Changing an antibody Fv against a Holliday junction resolvase

The target is a Holliday junction resolvase from Clostridia: MGKASQRKGAAGERELALLLSKLGYDIERGGSLSFGEKPDLSGLPGVHVEVKRVERLNVAAAMAQAVRDAERFHDGAPAVFHRRNREQWLVTMRLDDWLSLYTCHKYADD

The starting Fv, numbered sequentially along each chain, is: VH: DVQLKQSGSSLVQPSQSLSVTCTVSGFSHTLPLDHWVRQSPGKGLEWLGVISFDGKPKYNAAFISRLSITKDNSKSQVFFKMNSLQARDTAIYYCARAQGFNGLYDTMAYWGQGTSVTVSS VL: DIQVTQTPSSLSASLGGKVTITCKTSQDIIEYIAWYQHKPGKGPRLLIHYGLDLQPGIPSRFSGSGSGRDYSFSISNLEPEDIATYYCLQYYDGDTFGGGTKLEIK

Computed backbone of the complex, before any changes:
């Protein structure tokens, strides 16, 4: 990845980190200076965060990367947090991972 | 729809504390943010702090030493406390809610009626 | 800490006219800016969020624009009910109001 691509990725990571921090999560960025030695973001328990701030997302490729990185970092279920300009953040997960989160939420309220 | 009701106006002696309760109705399934803002004579709007759904506050650095924001989700109430008030703290104090889970796209869209606070000399 | 400089501090304009208010920020806020109207005796009213998105029920004569560190808010076809103080708010990193602009209509 070139320096321009790293700057775009770092800006998207900062944008999401600020949002999650305002929502009360203790978020830490890996940043471009980690050179892939840390996940994009940490501090979301049970979730491996992969950030894509792009106008056109290759969902299959992004999920494959998130799965590989989640296995590498052992930091939770792989999730791709992605956003296009002027649109809301979306989260893409494998169905089984999403159902695990959904099940925990449903029974925690009971 | 979301409605915010604040406790009534106060006359406060210098160096005493202010407490304001904000009760929120018209609930959303998203994770709201509840803010506190004041408007003082001669100054504009000042942001004071925010509390997340999870009960974690963040404060304006200028007020952090004397400000406490807490909440009781079971009663849908947010509590604002400010210590060591002086005459310059005379203002109208507002609670406000950011809309929705993606409420960061919308900022303070819903406001309480305001609580007028006068600090006597 | 993001600093916000709102100009001008006051404006006077004619009915049916147009005014523009600007906010400059100390760093790029990637359009996380909102515009509020505040009238005496009432709570603030959100007009525009995320740079240019009108809140429901806000007339299209209110508009927002800008990017990076430079943002503008305009009111066209000024009406008597537009007499108010207007504020920008950055909400990218923390929350910071601009100093306000008092609008009078002559």
């Amino acid at each position: 990845m070139g320096k321009a691509s790293q700057r775009k990725g770092a800006a998207g990571e900062r944008e999401l980190a600020l949002l999650l921090s305002k929502l009360g999560y203790d978020i830490e960025r890996g940043g471009s200076l980690s050179f892939g030695e840390k996940p994009d973001l940490s501090g979301l328990p049970g979730v491996h965060v992969e950030v894509k701030r792009v106008e056109r997302l290759n969902v299959a490729a992004a999920m494959a990367q998130a799965v590989r990185d989640a296995e590498r970092f052992h930091d939770g279920a792989p999730a791709v947090f992605h956003r296009r300009n002027r649109e809301q953040w979306l989260v893409t997960m494998r169905l089984d991972d999403w159902l695990s989160l959904y099940t925990c939420h449903k029974y925690a309220d009971d | 729809d979301v409605q915010l009701k604040q406790s009534g106006s106060s006359l406060v002696q210098p160096s005493q504390s202010l407490s304001v309760t904000c009760t929120v109705s018209g609930f959303s399934h998203t994770l709201p943010l509840d803010h506190w803002v004041r408007q003082s004579p001669g100054k504009g709007l000042e942001w004071l702090g925010v509390i997340s759904f999870d009960g974690k506050p963040k404060y304006n650095a200028a007020f952090i030493s004397r400000l406490s924001i807490t909440k009781d989700n079971s009663k849908s109430q947010v509590f604002f406390k400010m210590n060591s008030l002086q005459a310059r703290d005379t203002a109208i104090y507002y609670c406000a809610r950011a809309q929705g889970f993606n409420g960061l796209y919308d900022t303070m869209a819903y406001w309480g009626q305001g609580t007028s606070v006068t600090v006597s000399s | 800490d993001i600093q916000v400089t709102q100009t001008p501090s006051s404006l006077s304009a004619s009915l049916g006219g147009k005014v523009t208010i600007t906010c400059k920020t100390s760093q790029d806020i990637i359009e996380y800016i909102a515009w509020y109207q505040h009238k005496p005796g009432k709570g603030p009213r959100l007009l525009i969020h995320y740079g240019l998105d009108l809140q429901p029920g806000i007339p299209s004569r209110f508009s927002g624009s800008g990017s990076g560190r430079d943002y503008s808010f305009s009111i066209s076809n000024l009406e008597p009910e537009d007499i108010a103080t207007y504020y920008c708010l950055q909400y990218y990193d923390g929350d910071t109001f601009g100093g306000g602009t008092k609008l009078e209509i002559k």

All structures and binding outcomes here are a model's predictions, not measurements.

Candidate 1 makes light I30N and Y32Q in CDR-L1 of the starting design, the first parent. Both original residues rest against target E15, and light Y32 hydrogen bonds to target E15 and R83. Does this pair raise, lower or preserve binding?

Prediction: It lowers computed binding sharply. The model cannot place the candidate reliably, so its contacts are unknown. The smaller polar side chains may cover target E15 poorly.

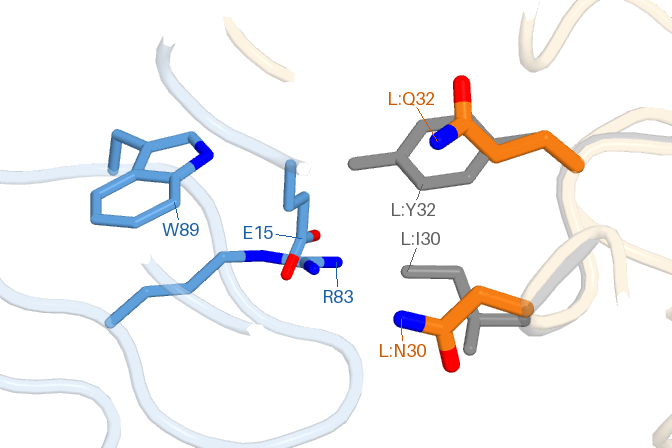
Light I30N and Y32Q are overlaid on the parent's pose near target E15, R83 and W89, with old side chains gray, new ones orange and target residues blue. In every panel, a dashed line is a polar contact in that particular model; a bond that most other predictions lack is treated as absent in the text.

Candidate 2 carries light Y32S and Y50N. Light Y32 bonds to target E15 and R83, while light Y50, in CDR-L2, lies against and hydrogen bonds to target R83 and R86. How well does it bind?

Prediction: Probably far less well than the parent. No dependable pose emerges. Serine and asparagine can hydrogen bond, but presumably lack the reach and flat surface that tyrosines offer arginines.

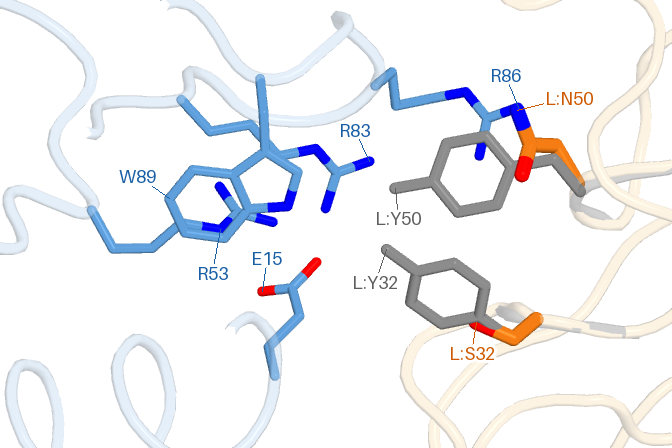
Light Y32S and Y50N are overlaid on the parent's pose near target E15, R83 and R86.

Candidate 3 combines heavy Y105I in CDR-H3 with light L52H in CDR-L2. The tyrosine touches target Q88 and the leucine target R86. How would it fare against the parent?

Prediction: Likely much worse. Its placement is too uncertain for contacts to explain the drop or single out either change.

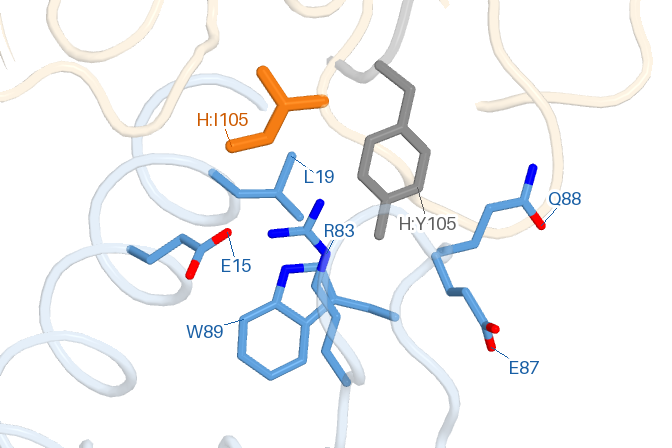
Heavy Y105I is overlaid on the parent's pose near target L19, R83, Q88 and W89.

Consider candidate 4, heavy D54N and K58Q in CDR-H2. Heavy D54 has no stable contact, and heavy K58 hydrogen bonds to target S21. Is binding raised, lowered or preserved?

Prediction: Modelled binding rises greatly, and this becomes the parent. Heavy N54 settles against target G24 and bonds to its backbone, while heavy Q58 only grazes target S21 and K22. Light I30 leaves target E15. Unlike aspartate, asparagine can donate a hydrogen bond, which may suit this loop, though neither change is tested alone.

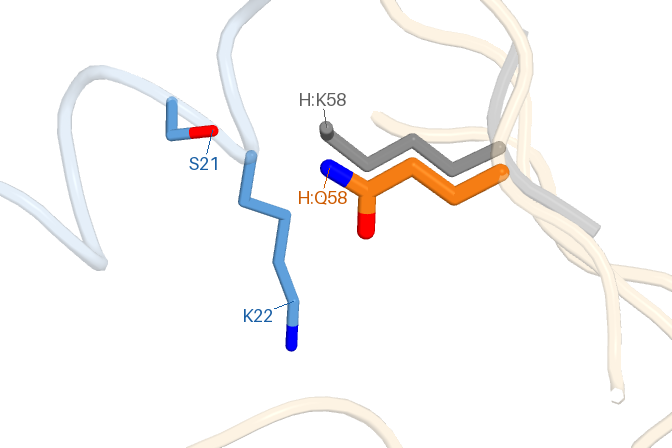
Heavy K58Q is shown beside target S21 and K22.

Candidate 5 makes heavy Y105I and light Y32W. In the new parent, heavy Y105 touches target L19, and light Y32 contacts and bonds to target E15. Would binding suffer?

Prediction: Yes, it is expected to suffer badly. Heavy I105 meets target L19, K22 and L23, and light W32 shifts to target L18. Light E31 loses its salt bridge to target R86, and light Y50 its bonds to target R83 and R86. The bulkier ring may displace this polar network, though the isoleucine could contribute.

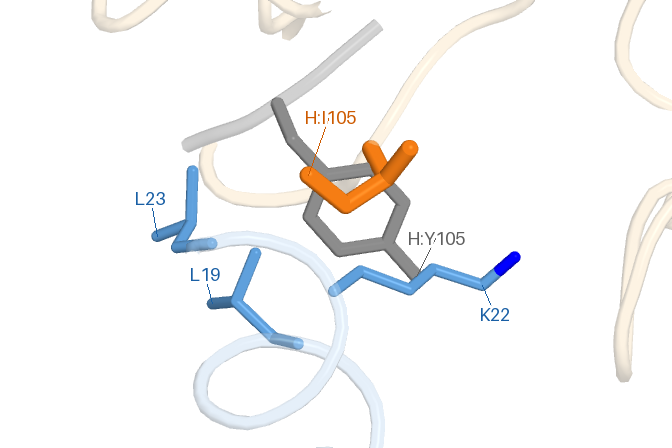
Heavy Y105I is shown with target L19, K22 and L23.

Candidate 6 carries light D93Q and D95I in CDR-L3. The aspartates form salt bridges with target R14 and K22 respectively, and light D93 also touches target L18. Should it be a priority to make?

Prediction: No, predicted binding falls. Light Q93 still touches target L18 and hydrogen bonds to R14, but light I95 finds no lasting partner. Although heavy D106 now pairs with target K22, removing acids opposite these basic helix residues probably costs more than is regained.

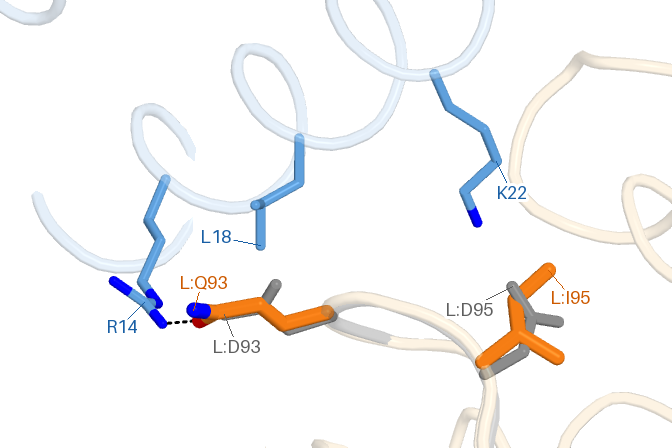
Light D93Q and D95I are shown with target R14, L18 and K22.

Candidate 7 pairs heavy L33N in CDR-H1 with light Y92H in CDR-L3. The leucine lies against target K22 and L23; the tyrosine covers target R14, E15 and L18 and bonds to R14. Does binding rise, fall or hold?

Prediction: It falls in the model. Heavy N33 hardly reaches its neighbors, and light H92 keeps the bond but packs only against target L18. Both changes shrink nonpolar coverage of the target helix, a plausible cause.

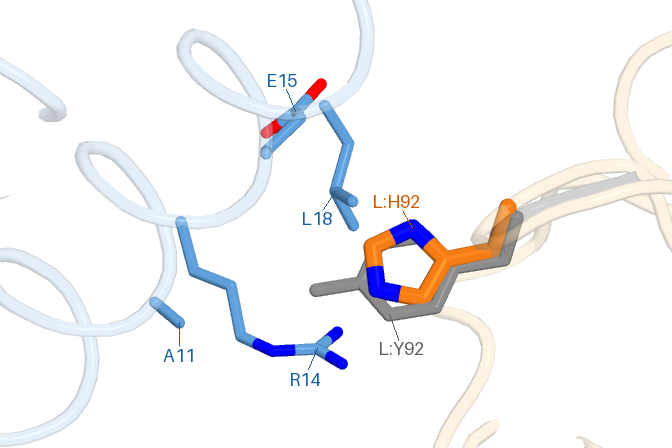
Light Y92H is shown with target A11, R14, E15 and L18.

Candidate 8 makes heavy N102T in CDR-H3 and light D93F. The asparagine touches target Q88, while the aspartate pairs with target R14 and touches L18. How well does it bind afterward?

Prediction: Probably less well than before. Heavy T102 makes no consistent contact, and light F93 retains only target L18. Light Y92 also stops packing against target R14. As in candidate 6, the lost charge may matter, but neither candidate isolates it.

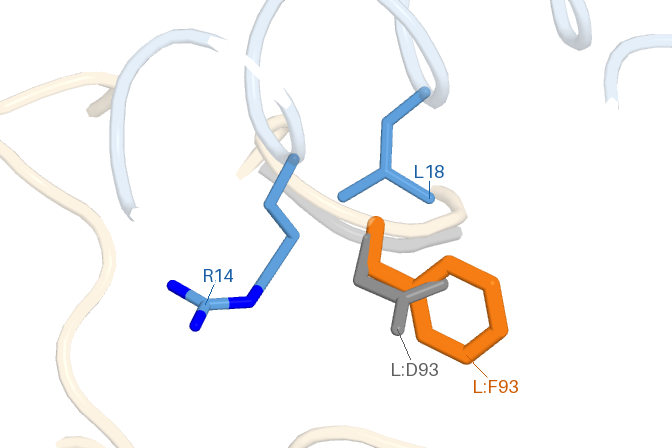
Light D93F is shown with target R14 and L18.

Candidate 9 carries heavy N102Y and light Y32I, replacing a residue that touches target Q88 and one that bonds to target E15. How would it compare with the parent?

Prediction: Likely worse. Heavy Y102 bonds through its backbone to target Q88, but light I32 has no steady partner. Heavy Y105 picks up bonds to target E15 and R83, apparently without making up for the missing light-chain tyrosine.

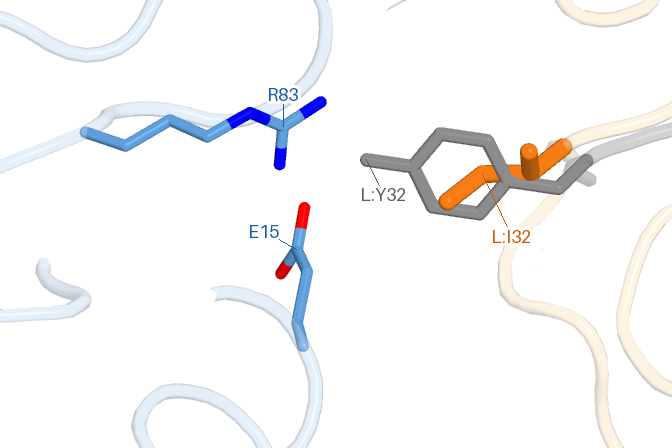
Light Y32I is shown with target E15 and R83.

Consider candidate 10, heavy Y105E with light G94L in CDR-L3. The tyrosine rests on target L19, and the glycine just brushes target K22. Does this raise, lower or preserve binding?

Prediction: Computed binding is roughly preserved, and the parent stays. Heavy E105 makes no stable contact, and light L94 still only brushes target K22. This suggests that the tyrosine's contact is dispensable in this parent, unless the changes offset each other.

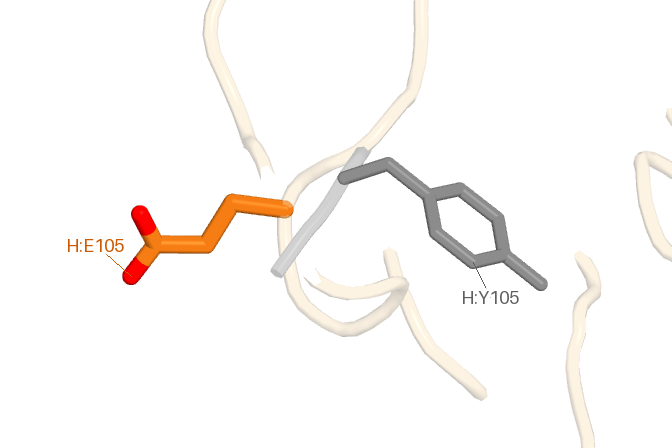
Heavy Y105E is shown with the parent overlaid on the new pose and no target residue near enough to draw.

Candidate 11 makes heavy L33F and F101Y. Heavy L33 sits against target K22 and L23, while heavy F101, in CDR-H3, has no regular contact in this parent. Would binding suffer?

Prediction: Yes, predicted binding drops steeply. Heavy F33 touches the same residues and heavy Y101 remains unengaged, but heavy N54 loses its packing against target G24 and light Y92 its bond to target R14. A larger side chain at heavy 33 may shift the Fv enough to disturb distant contacts.

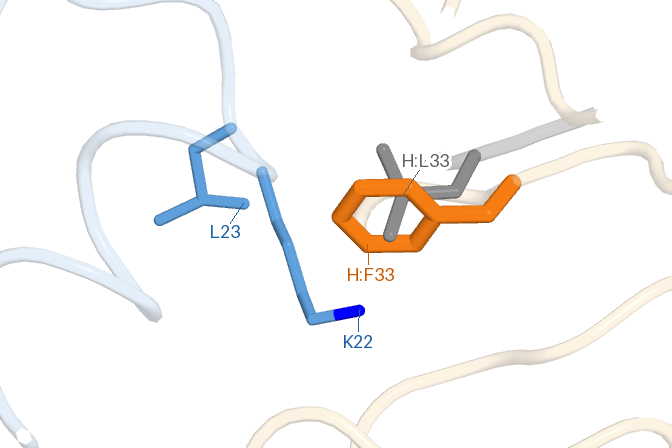
Heavy L33F is shown with target K22 and L23.

Candidate 12 carries heavy S52A in CDR-H2 and heavy A98G in CDR-H3. The serine touches target L23, and the alanine has no stable target contact. Does it deserve priority?

Prediction: Yes, expected binding rises, and it becomes the parent. Heavy A52 keeps the contact, heavy F101 now meets target L19 and L23, and heavy Y105 bonds to the backbone of target E15, although light Y32 stops packing there. Alanine may suit the nonpolar target L23, and glycine may let CDR-H3 settle closer; their effects are not separated.

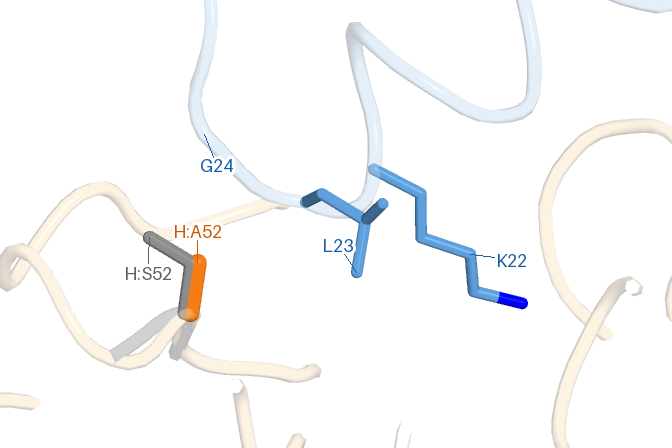
Heavy S52A is shown with target K22, L23 and G24.

Candidate 13 combines heavy N102Y and light Y50Q. Heavy N102 now only skims target Q88, whereas light Y50 bonds to target R83 and R86 and lies along R86. Is binding raised, lowered or preserved?

Prediction: Modelled binding is lowered. Both new residues make only glancing contact, and heavy F101 leaves target L19 and L23. Losing the ring beside the arginines is a likely cause, consistent with candidate 2, though heavy N102Y may contribute.

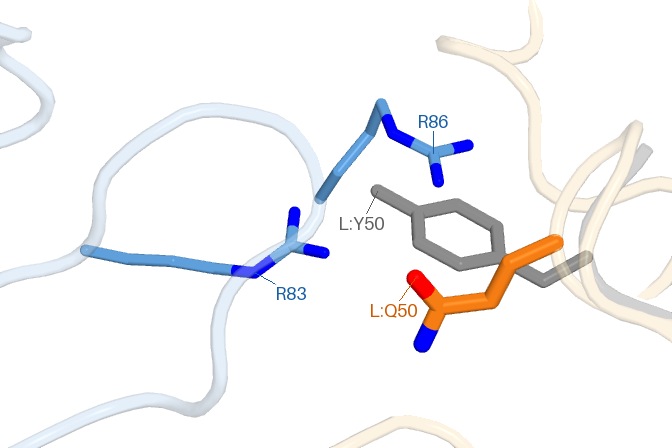
Light Y50Q is shown with target R83 and R86.

Candidate 14 makes heavy K56Y in CDR-H2 and heavy G103I in CDR-H3. The lysine touches target G24 and forms a salt bridge with D26; the glycine bonds backbone to backbone with target W89. How well does it bind?

Prediction: Probably less well than the parent. Heavy Y56 spreads over target K22, L23 and G24, and heavy I103 meets target L19 and L23. The salt bridge and backbone bond disappear, and the bond from heavy N54 moves from target G24 to L23. Added nonpolar contact seems a poor exchange for these polar links.

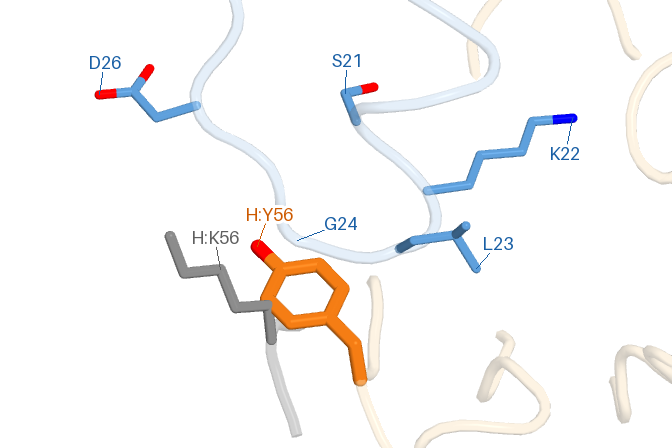
Heavy K56Y is shown with target K22, L23, G24 and D26.

Candidate 15 pairs heavy G103I with light Y32H. The glycine bonds to the backbone of target W89, and the tyrosine to target E15 and R83. How would it fare relative to the parent?

Prediction: Likely worse. Heavy I103 trades its bond for contact with target L23, light H32 scarcely reaches target E15, and heavy F101 loses target L19 and L23. Isoleucine may distort the loop, and histidine may be too short to replace tyrosine.

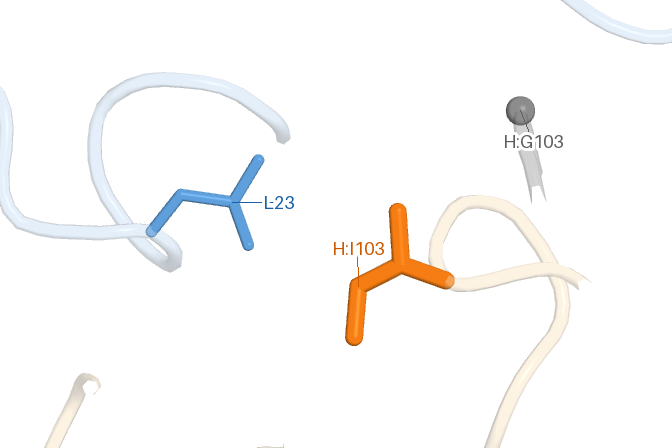
Heavy G103I is shown near target L23, with the parent overlaid on the new pose.

The best design overall is candidate 12, carrying heavy S52A, D54N, K58Q and A98G. It is predicted to bind far better than the start, with moderate confidence in its modelled interface. Its sequence is: VH: DVQLKQSGSSLVQPSQSLSVTCTVSGFSHTLPLDHWVRQSPGKGLEWLGVIAFNGKPQYNAAFISRLSITKDNSKSQVFFKMNSLQARDTAIYYCARGQGFNGLYDTMAYWGQGTSVTVSS VL: DIQVTQTPSSLSASLGGKVTITCKTSQDIIEYIAWYQHKPGKGPRLLIHYGLDLQPGIPSRFSGSGSGRDYSFSISNLEPEDIATYYCLQYYDGDTFGGGTKLEIK

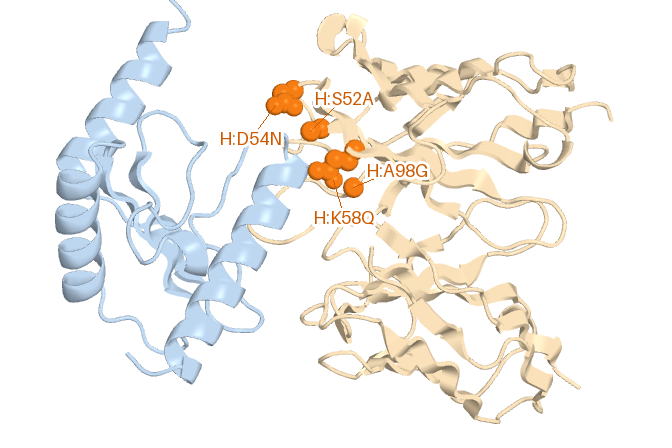
The final complex shows the target in pale blue, the binder in pale orange and the side chains changed from the start as orange spheres.

On the light chain, the predictions favor tyrosines at 32, 50 and 92, combining rings and hydrogen bonds against target R14, E15, L18, R83 and R86. They also favor keeping acids opposite basic residues: light D93 for target R14, light D95 for target K22, and light E31 and D53, neither of them varied, for target R86.

On the heavy chain, they favor nonpolar L33, A52 and F101 around target L23, and polar N54, K56 and Q58 facing target G24, D26 and S21 respectively. Glycine is favored at heavy 98, and at heavy 103, whose backbone meets target W89.

They disfavor replacing those light-chain tyrosines, neutralizing the CDR-L3 acids, making heavy 33 polar or aromatic, and trading polar links for bulk. Since every candidate changes two residues, each preference at a single position remains an inference.